Side-chain changes in a minibinder against a DUF6968 domain-containing protein

Target, from Nitrobacteraceae (possibly one domain of the protein): MEEFMARTLMVQAKDNSQRVDVQIFPPKAGKSSWECAWQIKWPDRTRANSAHGVDSVQALLHAMQMVGSELYTSQEHRSGLLTWKEGYSGYGFPVPARIRDLLLRDDARFL

Starting minibinder, 66 residues: MLSEEELELLEKILTELDEKGFSSEEIYEKAKERFKKVYPNTSEFAAYEKINDYIIYAYLYYYDNQ

Computed backbone of the complex, before any changes:
């Protein structure tokens, strides 16, 4: 399995930090649309789905937006326990315009 | 951004398609076709943008009701 589009985030638990592993897989052409699969491995669950688009770029963008939306609507985010990078407020994934209001400061500034 | 009318249309379309057991690729293609029948000036690119927006909107609604 190629490990090329991945990001590790952290969830602060009572006594430790636990990993959250995000993976976006290479877009592939289907019969009628491009498909871009993704997964988020939380410490207690795995979330996975696919995005679709007219080409690989749209499918990829939609997959990233689905991941961003998953992170920003998670209980881990709402509880303030989810972090990605020291000094960066956000997770580095875009979201659809409808929910830009959810973005933390640095995601809102740069994405 | 989806209007309220577009949201209602996509909800109807995708609920009906989901009941038929299609693959995700088939659902997107059929939803695009049905959406463009109501809004014929919509490009394929824009149709997939609106379908993606709806799918994420539906996900948010689920979390707001938990």
């Amino acid at each position: 399995m190629e490990e090329f589009m991945a990001r590790t985030l952290m969830v602060q638990a009572k006594d430790n930090s636990q990993r959250v592993d995000v993976q976006i897989f290479p877009p592939k052409a289907g019969k009628s649309s491009w498909e871009c699969a993704w997964q988020i491995k939380w410490p207690d669950r795995t979330r996975a789905n696919s995005a679709h688009g007219v080409d690989s770029v749209q499918a990829l963008l939609h997959a990233m937006q689905m991941v961003g939306s998953e992170l920003y609507t998670s209980q881990e985010h709402r509880s303030g326990l989810l972090t990605w990078k020291e000094g960066y407020s956000g997770y580095g994934f875009p979201v659809p315009a409808r929910i830009r209001d959810l973005l933390l400061r640095d995601d809102a500034r740069f994405l | 951004m989806l209007s309220e009318e577009e949201l209602e249309l996509l909800e109807k379309i995708l609920t009906e398609l989901d009941e038929k057991g299609f693959s995700s690729e088939e659902i997107y293609e059929k939803a695009k076709e049905r959406f463009k029948k109501v809004y014929p000036n919509t490009s394929e690119f824009a149709a997939y943008e609106k379908i993606n927006d709806y799918i994420i909107y539906a996900y948010l609604y689920y979390y707001d009701n938990q």

The site spans three patches. Binder helix 2 meets the target's Gly30–Ser33 loop and strand residue His52. Binder helix 3 runs from target Val54 along a helical face bearing Gln58, His62, Gln65, Met66 and Thr73. That helix and the binder's N-terminus also reach the target's Pro96–Ile99 loop.

All structures and binding outcomes here are computed, not measured. Each design is made from and compared with the parent, the best design so far.

1. L7V/Y48Q. Binder Leu7, in helix 1, grazes target Arg98, while Tyr48, in helix 3, lies against target Ser33, His52, Gly53 and Val54. The predicted loss is large, and the parent stays. No reliable bound arrangement emerges. Losing the broad aromatic contact is a plausible cause, though the two changes are not separated.

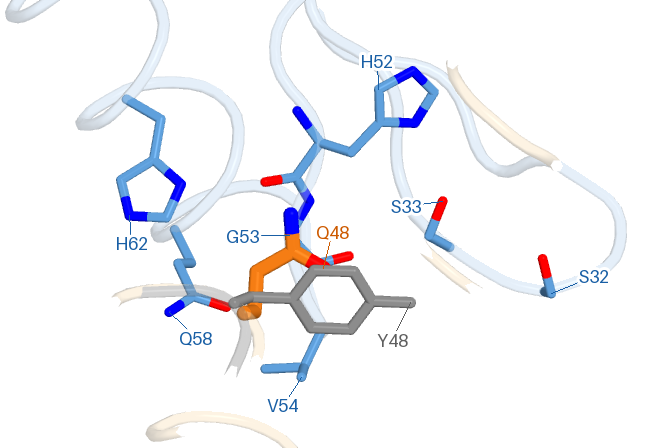
Y48Q laid onto the parent's pose, with the old side chain gray, the new one orange and target residues, including Ser33, His52 and Val54, blue. Throughout, dashed lines are the polar contacts of just the one model drawn; only those that persist from model to model count as bonds in the text.

2. M1K/Y48S. The binder's N-terminal Met1 rests on target Ala97 and Arg98, and Tyr48 covers the patch around target Gly53. The pair is predicted to impair binding and is dropped. Lys1 finds no lasting partner, Ser48 hydrogen-bonds to target Gln58, and binder Phe45 leaves target Val54. The new bond probably cannot repay the lost packing.

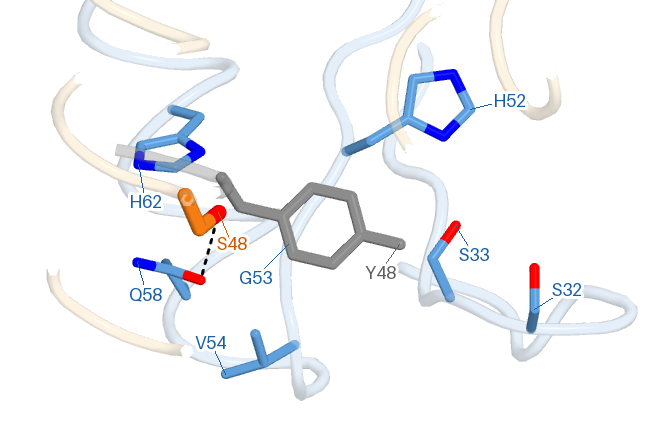
Y48S beside target His52, Val54 and Gln58.

3. E11D/N52H. Binder Glu11, in helix 1, has no regular target partner; Asn52, in helix 3, touches target His62 and hydrogen-bonds to Gln65. A predicted gain makes this design the parent. Asp11 stays off the interface, and binder His52 keeps both of asparagine's contacts. Its ring may fill the space better, although contacts elsewhere also shift and neither change is tested alone.

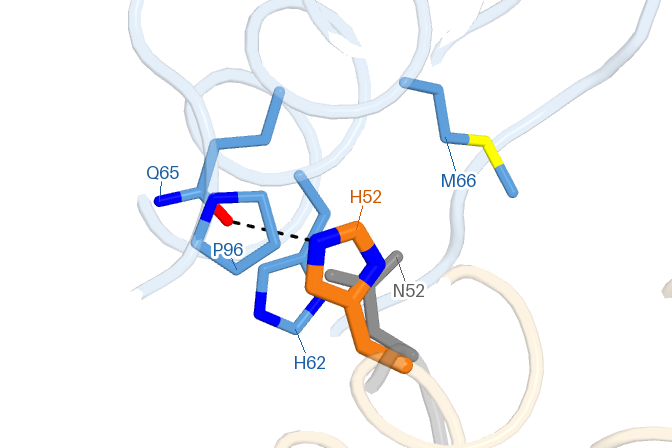
N52H beside target His62, Gln65 and Met66.

4. Y28R/D53W. Binder Tyr28, in helix 2, leans on target His52, and Asp53, in helix 3, forms a salt bridge with target Arg98. The combination is computed to be strongly unfavorable and is set aside. The binder cannot be placed with confidence. Removing either the ring contact or the charge pair could be responsible.

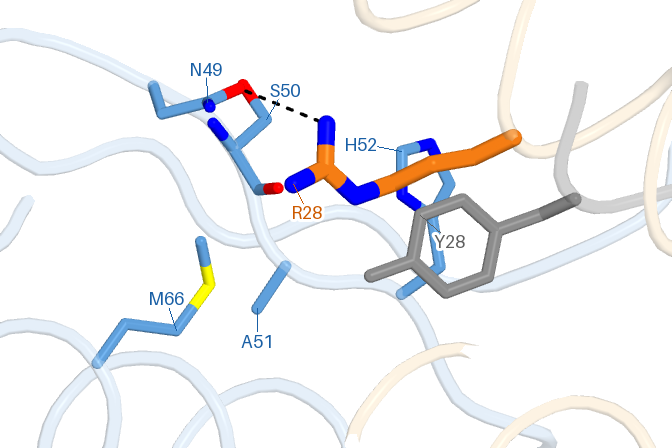
Y28R near target Ala51, His52 and Met66.

5. E49N/Y63K. In binder helix 3, Glu49 hydrogen-bonds to target Gln58 and His62, while Tyr63 touches target Thr73 and hydrogen-bonds to Arg78. These changes are predicted to improve binding, and both carry forward. Asn49 keeps the same partners, and Lys63 lies along target Thr73, bonding to its backbone. A shorter, neutral side chain may suit position 49, but this design cannot divide the credit.

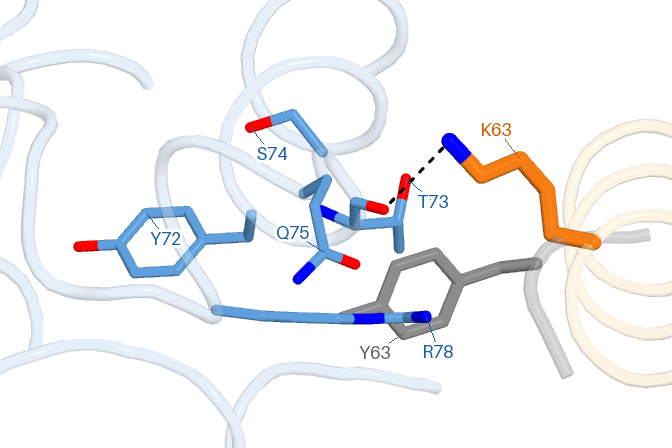
Y63K beside target Thr73 and Arg78.

6. F45L/H52N. Binder Phe45, in helix 3, sits against target Val54 and Gln58; binder His52 now touches target His62 and Met66 and bonds to Gln65. The result is a large predicted loss, so the parent stands. Leu45 retains its partners, while Asn52 lacks the Met66 contact. The smaller side chains probably bury less surface, and either may contribute.

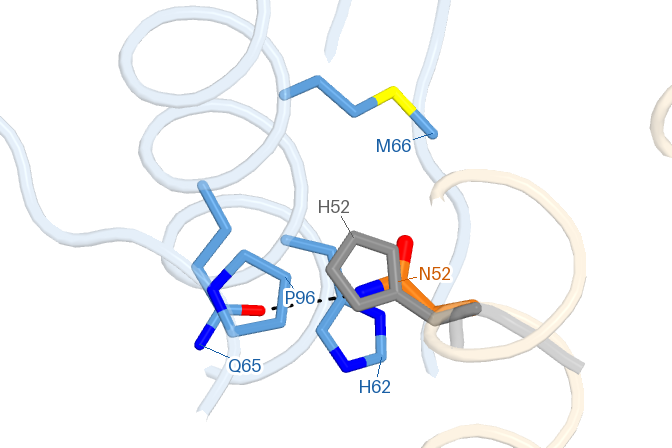
H52N among target His62, Gln65, Met66 and Pro96.

7. E25G/Y48W. Binder Glu25, in helix 2, hydrogen-bonds to the target loop at Lys31 and Ser32, and Tyr48 occupies the neighboring patch. The pair is predicted to impair binding severely and is discarded. The complex is too uncertain to assign contacts. Glycine removes the bonding side chain and may loosen the helix, while tryptophan may be too bulky.

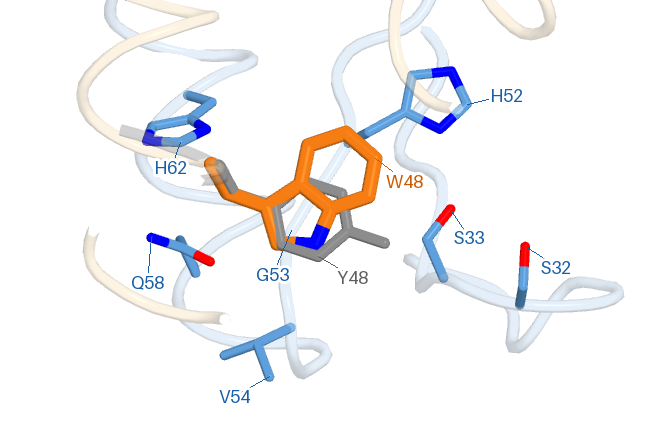
Y48W near target Ser33, His52, Gly53 and Val54.

8. S24T. Binder Ser24, in helix 2, hydrogen-bonds to target His52. The change is computed to be unfavorable, and serine stays. Thr24 touches the histidine without the bond, suggesting that its extra methyl group keeps the hydroxyl from lining up.

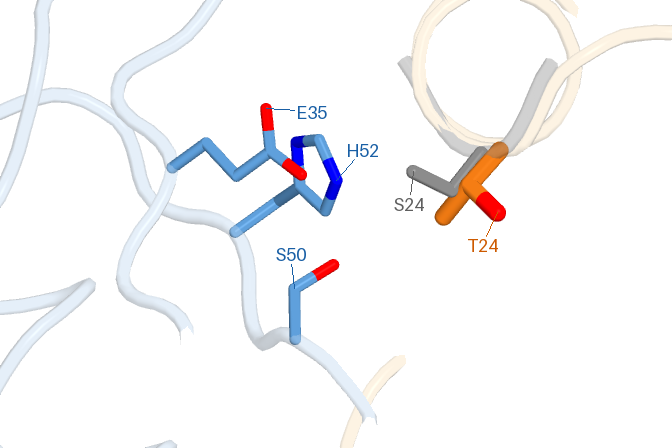
S24T beside target Glu35, Ser50 and His52.

9. Y59L. Binder Tyr59, in helix 3, rests against target Glu70 and hydrogen-bonds to it. Leucine is computed to be favorable and enters the parent. Leu59 meets target Ser69, binder Ile55 gains target Met66, and binder Ile56 gains Ser69, although Lys63 loses its bond to the target backbone. The smaller side chain seems to let the helices settle together.

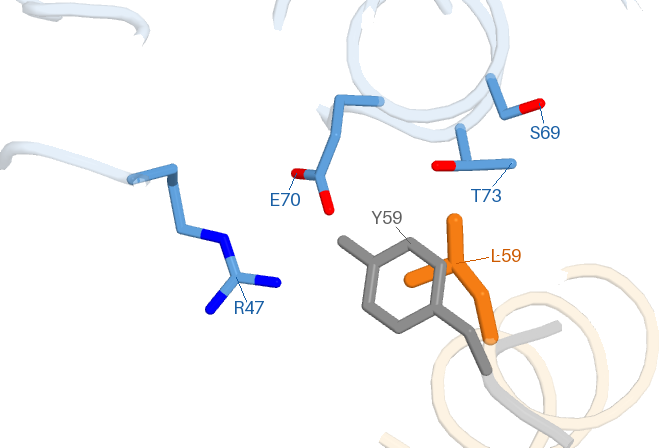
Y59L beside target Ser69, Glu70 and Thr73.

10. H52E/L59Y. Binder His52 contacts target His62, Gln65 and Met66, and Leu59 contacts target Ser69. A large predicted loss leaves the parent in place. No dependable complex is obtained. Restoring tyrosine presumably gives back the previous gain, and glutamate may add the cost of a partly buried charge.

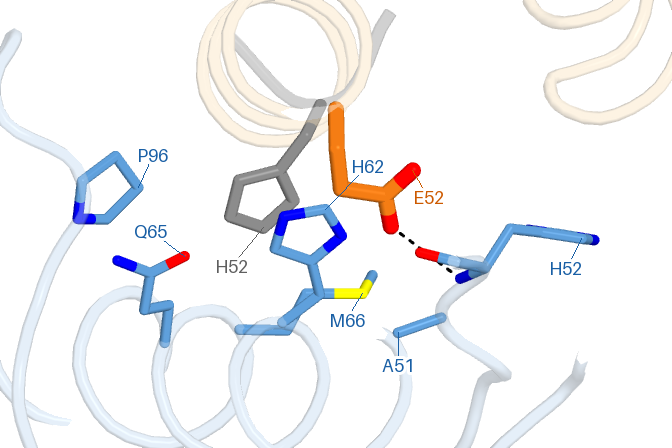
H52E near target His62, Gln65 and Met66.

11. N49E. Binder Asn49 hydrogen-bonds to target Gln58 and His62. This reversion is predicted to impair binding greatly and is not kept. Glu49 bonds to the same residues, so the contacts do not explain the result; charge or length may matter. The single change does support a role for asparagine in design 5.

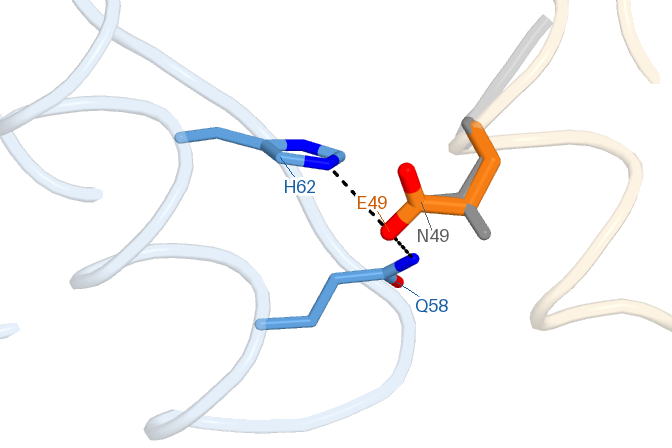
N49E with target Gln58 and His62.

12. M1V/I55W. Binder Met1 lies on target Arg98, and Ile55, in helix 3, on target Met66. The outcome is a predicted loss, and the parent remains. Val1 only brushes target Ala97 and Arg98, Trp55 holds no consistent contact, and binder Ile56 loses target Met66 and Ser69. The large ring may disturb the fit between helices, though shortening residue 1 could also count.

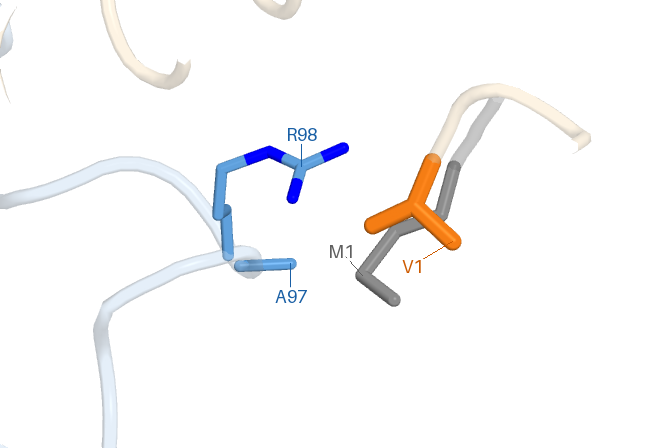
M1V near target Ala97 and Arg98.

13. Y28L. Binder Tyr28 lies against target His52. Leucine is computed to be strongly unfavorable, so tyrosine is retained. Leu28 still reaches the histidine, but binder Ser24 loses its bond to it, and Glu25 loses a bond to target Ser32. The flat ring probably supports these neighboring polar contacts in a way a branched chain cannot.

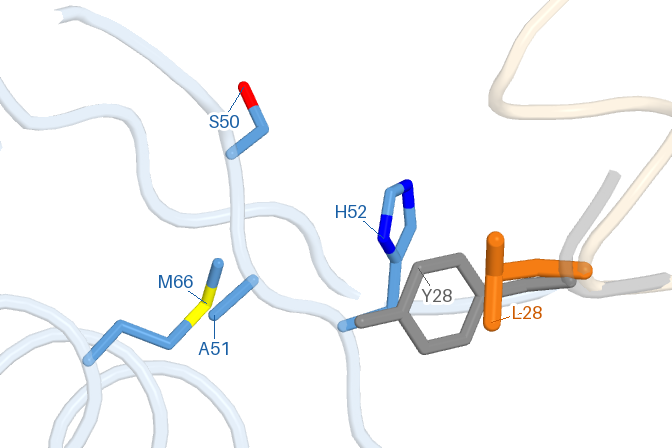
Y28L beside target Ala51 and His52.

14. Y28T/K63R. Binder Tyr28 touches target His52, and Lys63 touches target Thr73. Together the changes are predicted to impair binding, and neither is kept. Thr28 still meets the histidine, but binder Glu25 loses part of its hold on the target loop. Arg63 gains a salt bridge to target Glu70 and bonds to Thr73, while approaching the like charge of target Arg47. These new bonds may partly offset the missing ring.

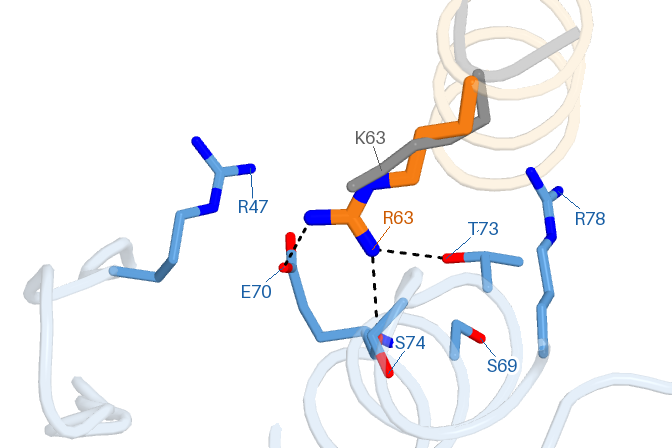
K63R among target Arg47, Glu70, Thr73 and Arg78.

15. L7A/S24D. Binder Leu7 has no persistent contact in this parent, while Ser24 touches and bonds to target His52. The predicted loss is large, and the design is dropped. Ala7 remains off the target, Asp24 only skims target Asn49 and His52, and binder Glu25 ends up near target Glu35. The lost bond and added negative charge are likely causes, although Ala7 could affect the binder's fold.

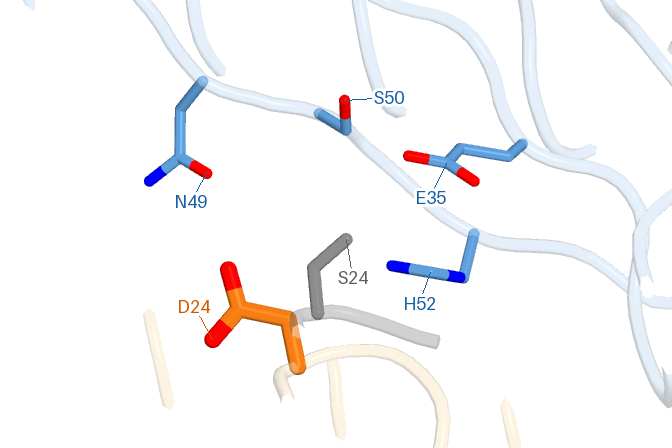
S24D near target Glu35, Asn49 and His52.

16. H52E. Binder His52 sits against target His62 and Met66 and bonds to Gln65. Alone, this change is predicted to impair binding severely, and histidine stays. The binder again has no trustworthy placement, so glutamate could account for design 10 without L59Y. A carboxylate probably suits this partly nonpolar spot less than histidine or asparagine does.

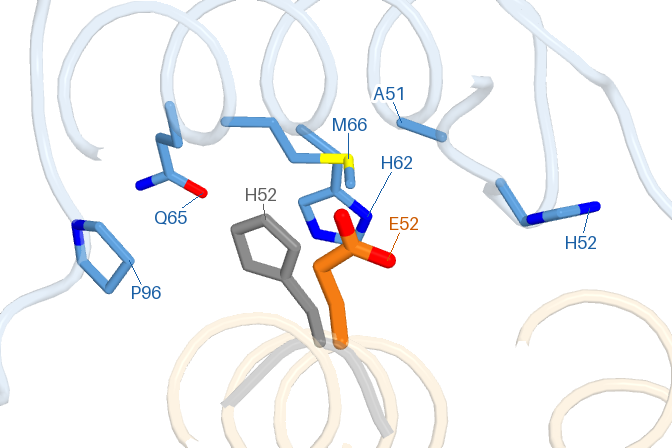
H52E with target His62, Gln65, Met66 and Pro96.

17. Y48I. Binder Tyr48 spans target Ser33, His52, Gly53 and Val54. Isoleucine brings a large predicted loss and is not adopted. Ile48 reaches only Gly53 and Val54, and binder Glu25 loses some loop contacts. Tyrosine's reach appears to bridge the target's loop and strand. The milder loss with serine in design 2 may reflect its compensating bond to target Gln58.

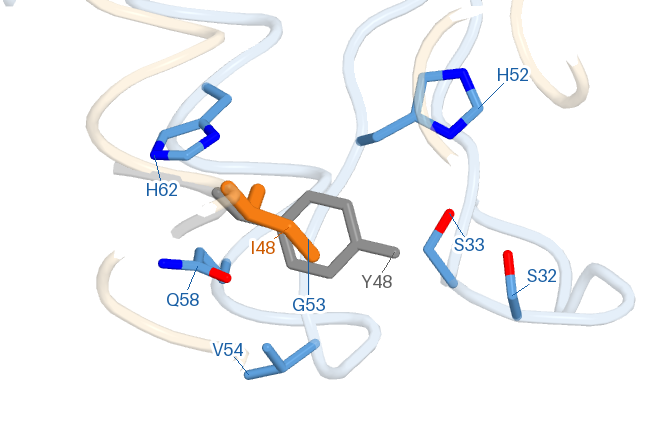
Y48I beside target Ser33, His52, Gly53 and Val54.

The best overall is design 9, carrying E11D/E49N/N52H/Y59L/Y63K. It shows a large predicted gain over the start, with a confidently modelled interface.

Final sequence: MLSEEELELLDKILTELDEKGFSSEEIYEKAKERFKKVYPNTSEFAAYNKIHDYIIYALLYYKDNQ

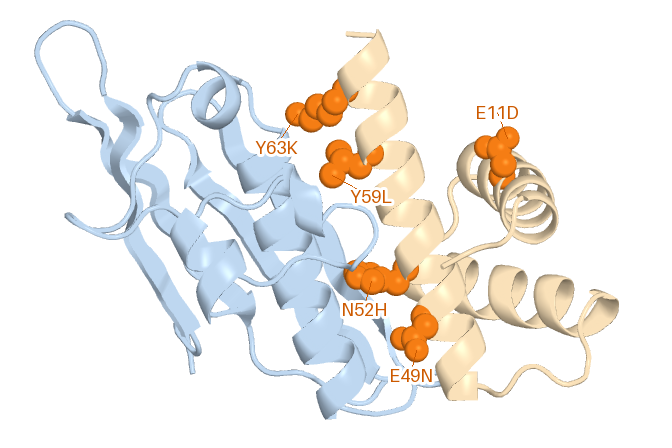
The final complex, with the target pale blue, the binder pale orange and side chains that differ from the start as orange spheres.

Around the target's His52 and Gly30–Ser33 loop, the predictions favor tyrosines at binder positions 28 and 48 and a small hydrogen-bonding serine at 24. Along the target's helical face, they favor neutral Asn49 and compact, nonpolar Leu59 on the binder. Histidine is preferred at 52, though its advantage over asparagine rests on paired changes. Binder Glu25 at the loop, Phe45 and Ile55 on nonpolar patches, and Asp53 opposite target Arg98 also look worth keeping, but none is changed alone. Binder Ile56, Tyr57 and Leu60 cover the target's Pro96–Ile99 loop and remain untested.

The predictions disfavor glutamate at binder positions 49 and 52, threonine and probably aspartate at 24, and loss of the ring at 28 or 48. Every design that adds tryptophan also brings a predicted loss, always alongside a second change.